# Nanobody variants against a Planctomycetota acylphosphatase

The target is an acylphosphatase from Planctomycetota. The binding site is a largely helical surface, rich in acidic residues and bordered by a strand.

Target sequence: MSQSRYDIRFTGRVQGVGFRMTAQRVARDYTVAGWVRNEPDGSVRCVTEGETSELDRFVEAVQHAMAGNIQDTQIQRSTATGEFTEFSIRH

Starting nanobody (VHH) sequence: EVQLVESGGGLVQPGGSLTLSCAASGFTFKLFAMAWYRQAPGKKRELVAGISFLSIPNYMDSVKGRFTISRDNAKNSVYLQMNSLRAEDTAVYYCARGYLTSNGDLVVDHWGQGTLVTVSS

Structure prediction before any mutation:
């Protein structure tokens, strides 16, 4: 079972544009759990867990939905902790 | 404006090879899945090969081992290397942009104009 944890940093014009709500909406179509949050440096951080292929597809779908706003996506990968049961917005 | 421009099609003998290219512009190429579809006369357009934003490829069964999809994010380009061509590979080949659903199905939001590949003796 290939359960992974992605720690994702989205950069660009990503705050104040509905990014977190969009990511949560997209997450409803994938088997992923975690959270998304605005960061003080202007980026959006998303920590999420699931099967590796599901996580890749989730990130791709978010990038599609927010392509006009995302300049770059950085992903750090690790083993899932299993701590998440839903996908939420953090403040 | 999103543009996808295919090239490299032509007439080739059975067993031959062709390389198709798709030059992309008007969007941040590295963020998207890209794919090649084909449509033969009287048939539905079908996915031939896809490649994720992470450069992970997938192929329809009939082309596995013969076709190779690749991408070059620095050149905003996606390629299809077609080897061991057969008459049934004759079709118009289309470059496509999109993303993959949870089921692994590609959702396409932009198509190229197509390039004709004819495999004939």
């Amino acid at each position: 079972m290939s359960q992974s944890r992605y720690d994702i940093r989205f950069t660009g014009r990503v705050q104040g544009v509905g990014f977190r709500m969009t990511a949560q909406r997209v997450a409803r179509d994938y088997t992923v759990a975690g959270w998304v949050r605005n960061e003080p440096d202007g980026s959006v951080r998303c920590v999420t867990e699931g099967e590796t292929s599901e996580l890749d597809r989730f990130v791709e779908a978010v990038q599609h939905a927010m392509a006009g706003n995302i300049q770059d996506t950085q992903i750090q990968r690790s083993t899932a902790t299993g701590e998440f049961t839903e996908f939420s917005i953090r403040h | 404006e999103v543009q996808l421009v295919e090239s490299g099609g032509g007439l080739v003998q059975p067993g031959g090879s062709l390389t198709l290219s798709c030059a992309a512009s008007g969007f941040t190429f590295k963020l998207f899945a890209m794919a090649w579809y084909r449509q033969a006369p009287g048939k539905k357009r079908e996915l031939v090969a896809g490649i994720s934003f992470l450069s992970i490829p997938n192929y329809m069964d009939s082309v596995k081992g013969r076709f190779t999809i690749s991408r070059d994010n620095a050149k905003n380009s996606v390629y299809l290397q077609m080897n061991s061509l057969r008459a049934e590979d004759t079709a118009v080949y289309y470059c496509a942009r999109g993303y993959l659903t949870s089921n692994g199905d590609l959702v396409v939001d932009h198509w190229g104009q197509g390039t004709l590949v004819t495999v004939s003796s």

Nothing here has been assayed: all structures and effects on binding are model predictions. Numbering is sequential along each chain and follows no antibody scheme. Each candidate makes substitutions in the binder and is compared with the best design so far, initially the starting nanobody.

Candidate 1. The T28Y variant's engagement with the target is predicted to fade sharply. Binder T28, in CDR1, only grazes target A67 and I70, and with tyrosine there the complex cannot be modelled reliably. An aromatic ring may be too bulky for this edge of the site. T28 stays.

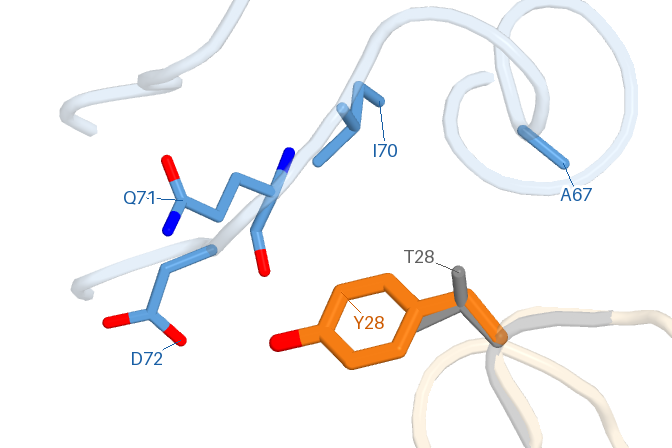
T28Y overlaid on the earlier pose, with the old side chain gray, the new one orange and target A67, I70, Q71 and D72 blue. Dashes in these pictures mark polar contacts in a single prediction; some don't hold up in repeat predictions, and the text doesn't count them.

Candidate 2. Variant T28K with T101S, modelled against the target, shows a large loss in affinity. Both threonines make only marginal contact, T28 with target A67 and I70, and CDR3 residue T101 with target Y30 and R57. The variant has no dependable pose. Lysine is the bigger chemical change, adding length and charge, but neither substitution is isolated and neither is kept.

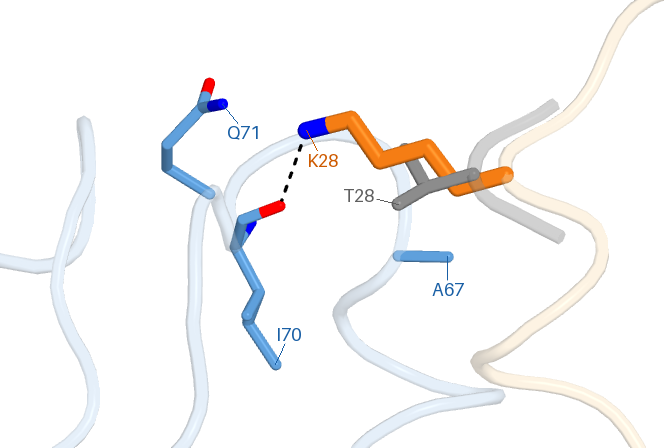
T28K beside target A67, I70 and Q71.

Candidate 3. Once Y99R and D109Y are made, the predicted interaction is severely undermined. In CDR3, Y99 lies against target E60, A61 and H64, while D109 hydrogen-bonds to that same histidine. Changing both probably strips H64 of two partners, which could explain why the binder's placement becomes uncertain. Both are dropped.

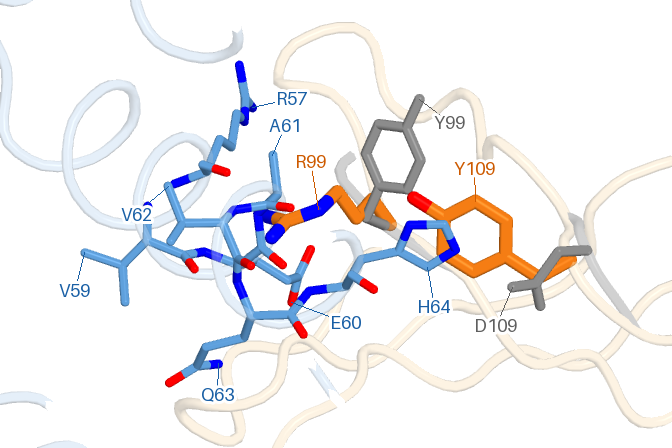
Y99R and D109Y overlaid on the earlier pose, near target E60, A61 and H64.

Candidate 4. The expected effect of A33S with S102R is that binding gets much weaker. CDR1 residue A33 only brushes target E60. S102, in CDR3, rests on target Y30, hydrogen-bonds to E54 and bonds through its backbone to R57. Arginine may be too long for this niche despite the acid nearby. No clear binding mode emerges, and the pair is discarded.

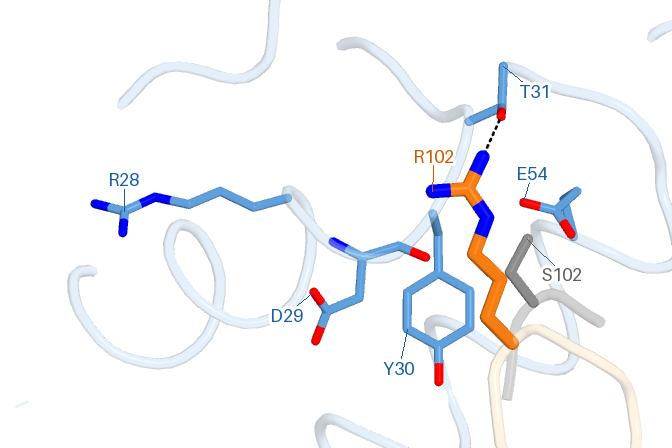
S102R beside target D29, Y30 and E54.

Candidate 5. The Y99W variant's modelled engagement falls steeply. Tryptophan keeps an aromatic ring where tyrosine meets target E60, A61 and H64, yet it yields no trustworthy complex. Aromatic character alone is apparently insufficient, and the larger ring system may fit the helix poorly. Y99 stays.

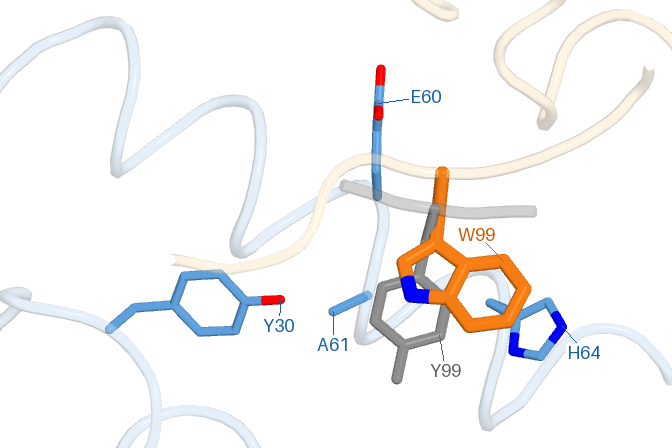
Y99W among target Y30, E60, A61 and H64.

Candidate 6. Variant N103G shows a computed gain in affinity. This CDR3 position skims target R57 both before and after, so contacts do not explain the gain. Glycine may let the loop turn with less strain. N103G is carried forward in the new best design so far.

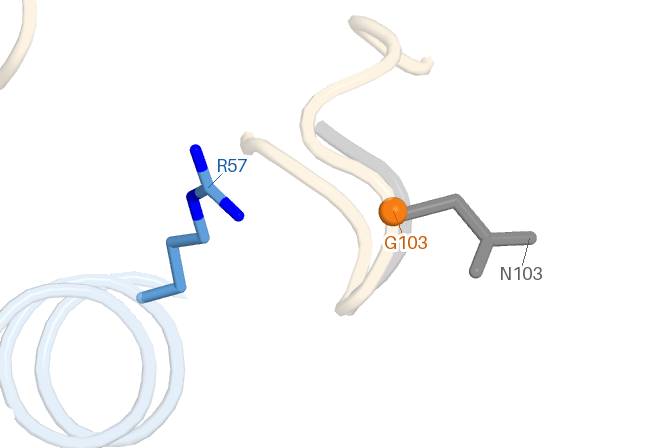
N103G beside target R57.

Candidate 7. Once S102G is made, the interaction is predicted to weaken. Glycine retains the backbone hydrogen bond to target R57 but gives up the bond to E54 and the packing against Y30. The small serine side chain therefore seems to contribute in its own right, and S102 is retained.

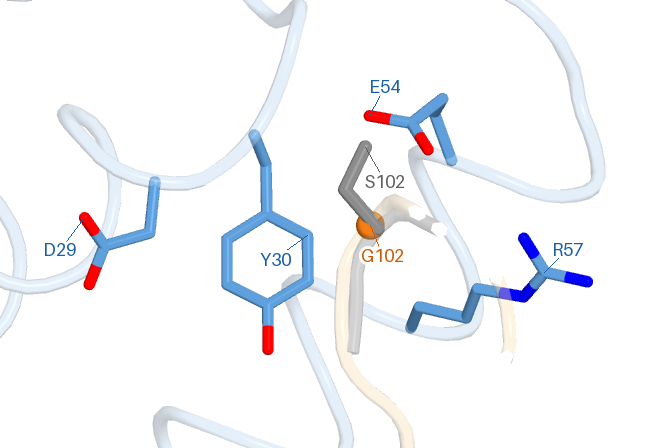
S102G with target D29, Y30, E54 and R57.

Candidate 8. The predicted effect of F53N with Y99R is much weaker binding. F53, in CDR2, covers target V59, E60 and Q63 and makes a backbone hydrogen bond to E60, while binder Y99 here contacts target A61 and H64. Swapping both rings for polar side chains plausibly removes much of the packing along the helix. The variant cannot be placed reliably and is set aside.

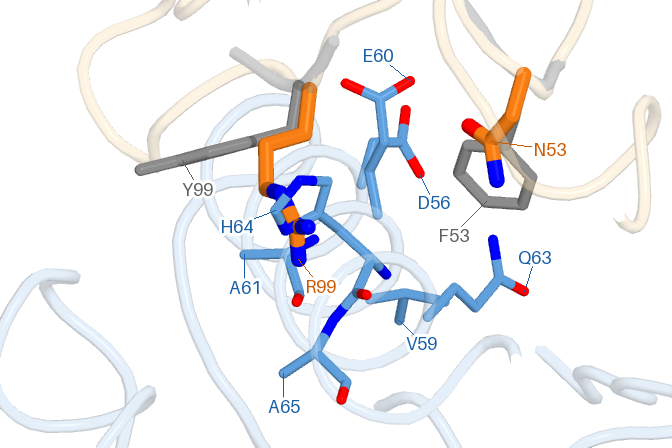
F53N and Y99R overlaid on the earlier pose, along target V59, E60, A61, Q63 and H64.

Candidate 9. With T28Q and L100Y, predicted engagement intensifies. Where threonine hardly reaches target A67 and I70, the longer glutamine hydrogen-bonds to the backbone of both. In CDR3, Y100 repeats the contacts of leucine, packing against target R57 and bonding through its backbone to Y30 and E60. The glutamine bonds offer one explanation, but tyrosine may also help by laying a flat face against the arginine. Both substitutions are carried forward.

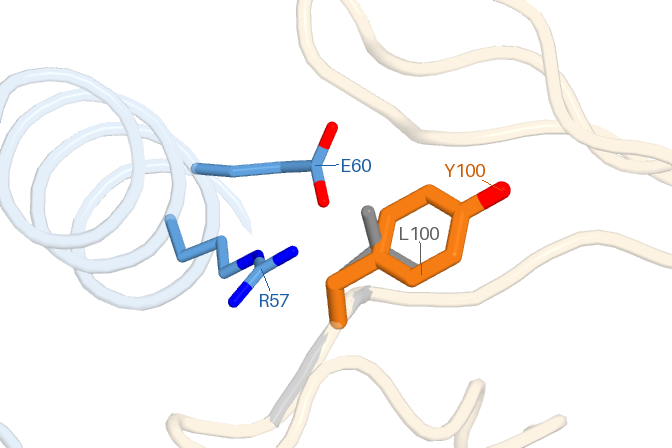
L100Y beside target R57 and E60.

Candidate 10. Variant Q28L with F32S shows a large computed loss in affinity. Leucine has no amide to bond with the backbone of target A67 and I70, and serine is probably too small to cover target H64 and A67 as F32 does. Either CDR1 change could account for the unresolved pose, and neither is kept.

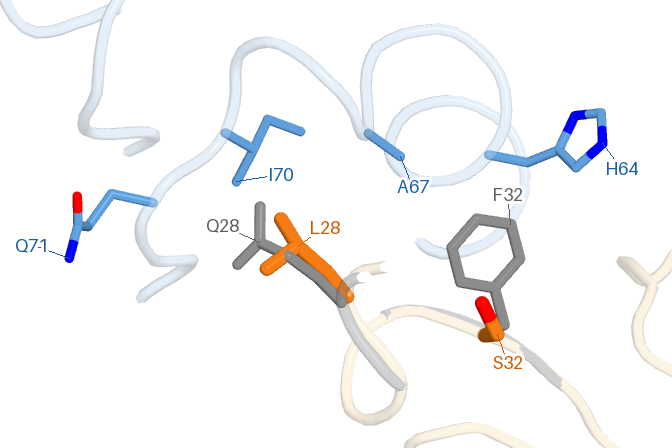
Q28L and F32S overlaid on the earlier pose, near target H64, A67, I70 and Q71.

Candidate 11. Once A33N and D109L are made, the modelled interaction is badly undermined. Leucine cannot reproduce the hydrogen bond from binder D109 to target H64, and asparagine may crowd the spot where alanine just reaches target E60. With no credible complex to inspect, both explanations remain inferences. The pair is dropped.

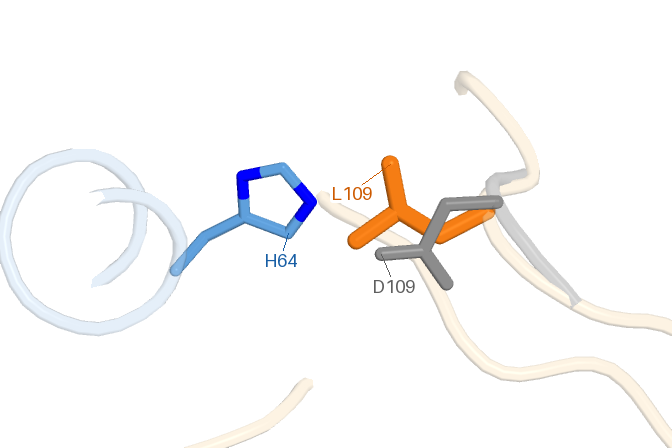
D109L overlaid on the earlier pose, beside target H64.

Candidate 12. The expected effect of F53I is that binding gets far weaker. Isoleucine is still hydrophobic, but the binder no longer settles into a definite position. The flat phenyl ring presumably spreads across target V59, E60 and Q63 in a way that a shorter, branched side chain cannot. F53 stays.

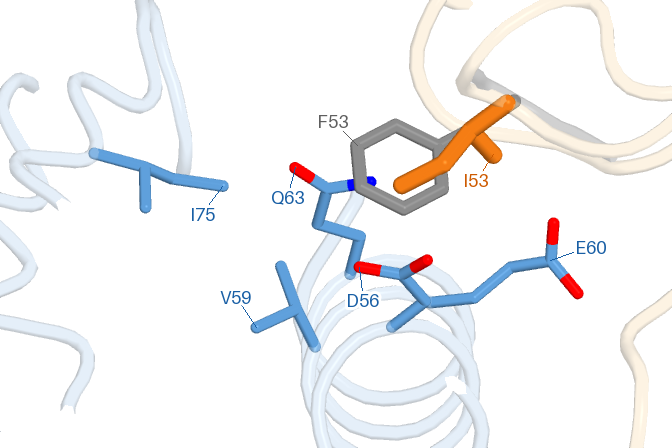
F53I overlaid on the earlier pose, against target D56, V59, E60 and Q63.

Candidate 13. With L54W and S102R, predicted engagement fades drastically. Tryptophan adds bulk where CDR2 residue L54 leans on target D56, and arginine again replaces the serine held among target Y30, E54 and R57. As in candidate 4, the pose is uncertain. This casts suspicion on the shared S102R, although it is not tested alone. Neither substitution is retained.

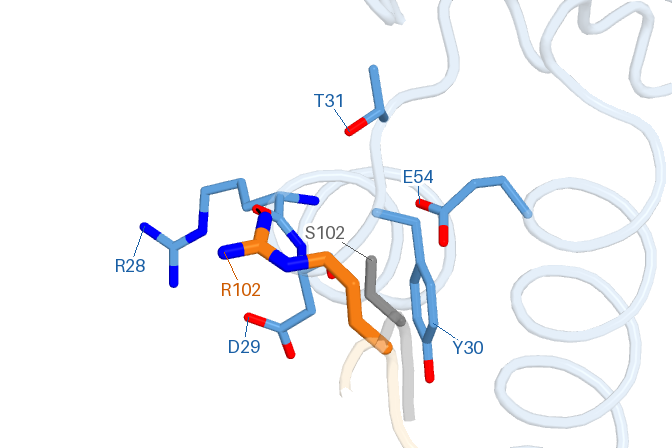
S102R near target R28, D29, Y30, T31 and E54.

Candidate 14. Variant K30I with Y99A, modelled against the target, suffers a large loss in affinity. Isoleucine lacks the charge behind the salt bridge from CDR1 residue K30 to target D72, and alanine removes the ring lying on target A61 and H64. Two separate anchors probably go together, leaving no well-defined complex. The variant is discarded.

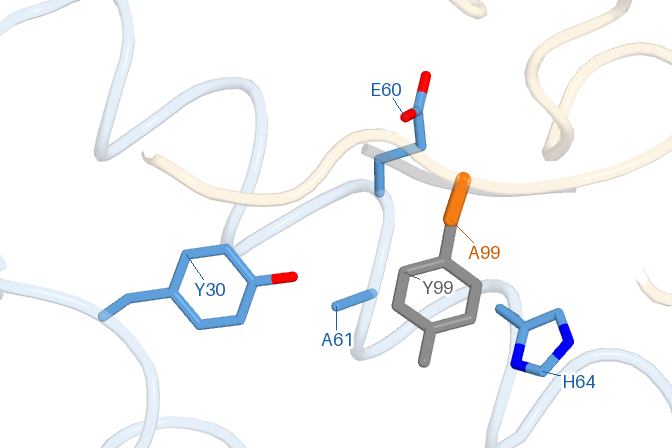
Y99A overlaid on the earlier pose, near target Y30, E60, A61 and H64.

Candidate 15. Once Q28F and F53R are made, the interaction is expected to be greatly weakened. Phenylalanine cannot supply glutamine's hydrogen bonds to the backbone of target A67 and I70. Arginine at binder position 53 might seem suited to target D56 and E60, but it sacrifices the ring over V59 and Q63. No reliable arrangement is found, and both are dropped.

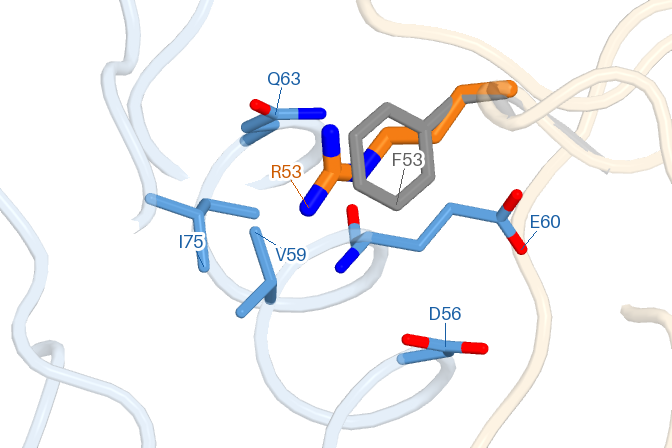
F53R overlaid on the earlier pose, facing target D56, V59, E60 and Q63.

Candidate 16. The computed effect of F53H with S102W is far weaker binding. Histidine offers target V59, E60 and Q63 a smaller, more polar ring, while tryptophan probably overfills the space serine occupies by target Y30 and E54. The binder's placement is unclear and the two effects cannot be separated. Neither is kept.

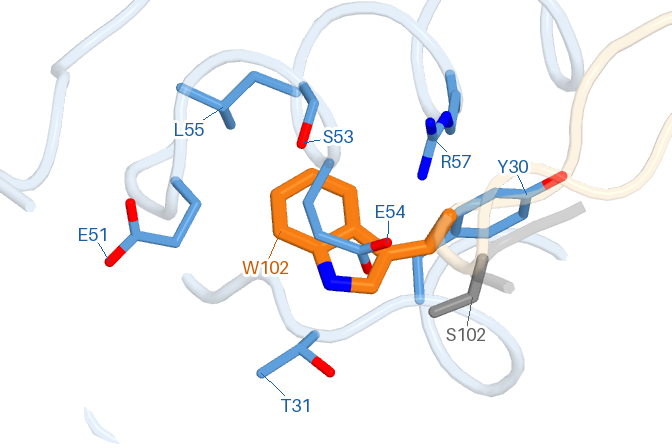
S102W overlaid on the earlier pose, among target Y30, E54 and R57.

Candidate 17. With F29L and T101S, engagement is predicted to intensify. CDR1 position 29 has no consistent target contact with either side chain, and position 101 still only grazes target Y30 and R57. However, binder K30 gains a hydrogen bond to the backbone of target Q71, perhaps because its new neighbour shifts CDR1. Both substitutions are carried forward, with neither credited alone. That T101S is tolerated here points to T28K as the likelier problem in candidate 2, though the backgrounds differ.

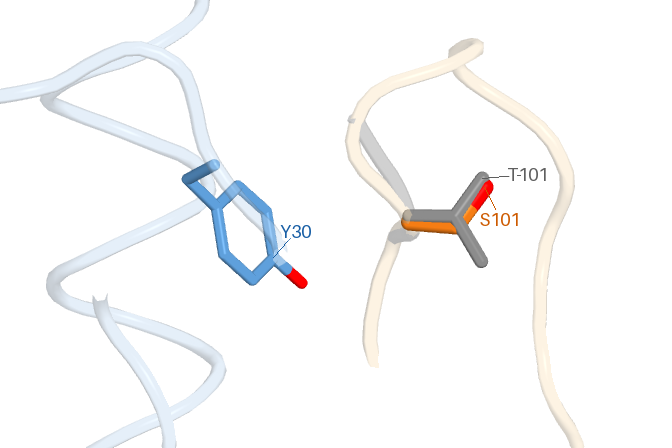
T101S beside target Y30.

Candidate 18. Variant Y100D shows a large predicted loss in affinity. Tyrosine packs against target R57 while its backbone bonds to Y30 and E60, whereas aspartate gives no convincing pose. Although it could in principle pair with R57, aspartate offers little packing surface and may be repelled by E60. Y100 stays.

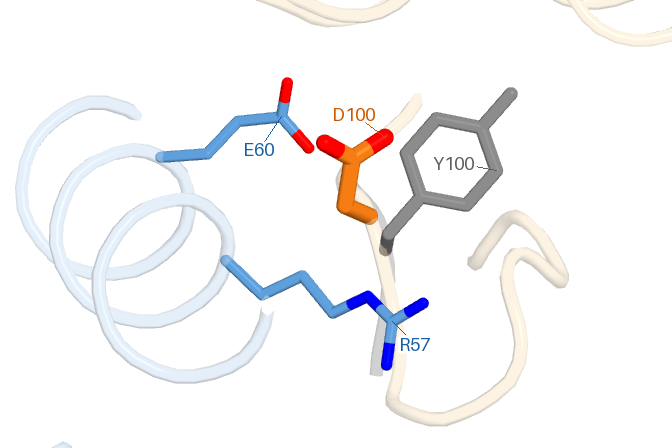
Y100D overlaid on the earlier pose, beside target R57 and E60.

Candidate 19. Once Y99K and S101R are made, the modelled interaction is severely undermined. Lysine replaces the ring on target E60, A61 and H64, and arginine brings bulk and like charge to a position that skims target Y30 and R57. The complex is poorly defined, suggesting that positive charge does not make up for fit, even on an acidic surface. Both are discarded.

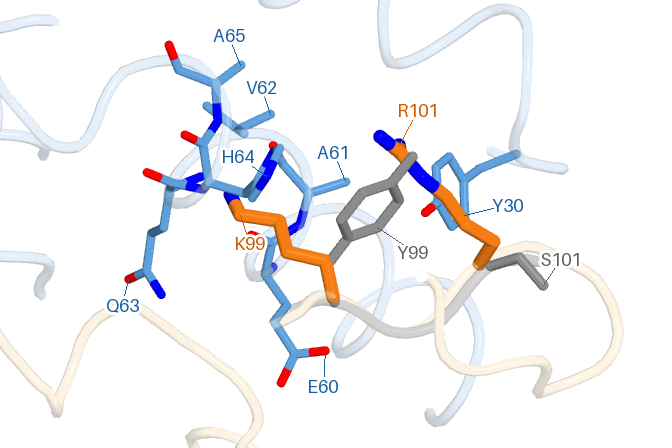
Y99K and S101R overlaid on the earlier pose, near target Y30, E60, A61 and H64.

The best design overall is candidate 17, which carries T28Q, F29L, L100Y, T101S and N103G. It is predicted to bind far better than the starting nanobody, and its interface is modelled with confidence.

Final sequence: EVQLVESGGGLVQPGGSLTLSCAASGFQLKLFAMAWYRQAPGKKRELVAGISFLSIPNYMDSVKGRFTISRDNAKNSVYLQMNSLRAEDTAVYYCARGYYSSGGDLVVDHWGQGTLVTVSS

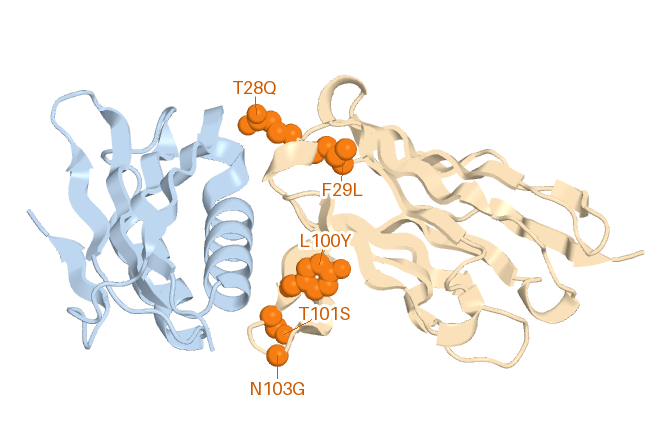
The final complex, with the target pale blue, the binder pale orange and the side chains that differ from the start as orange spheres.

The predictions favor a binder that covers the target helix from D56 to A67 with well-fitted aromatic and aliphatic side chains. Single substitutions support phenylalanine at binder position 53 over isoleucine, and tyrosine at 99 over tryptophan. Position 100 accepts tyrosine or leucine against target R57, but not aspartate. Binder L31, F32 and L54 extend the packing, although their individual contributions are untested.

Around this core, the predictions favor specific polar partners. In the final design, binder Q28 bonds to the backbone of target I70, binder K30 to target D72 and the Q71 backbone, binder S102 to target E54, and binder D109 to target H64. Small residues suit CDR3 positions 101 to 103, with a hydroxyl kept at 102 and glycine at 103, and L29 is favored in combination with S101.

The changes to avoid are tyrosine at 28 and replacement of the rings at 53 and 99. On the weaker evidence of paired substitutions, the predictions also disfavor lysine or hydrophobic residues at 28, bulky residues at 102, and loss of the charged groups at 30 and 109. No candidate that adds lysine or arginine is predicted to bind better, so the site's acidity alone appears to be a poor guide to side-chain choice.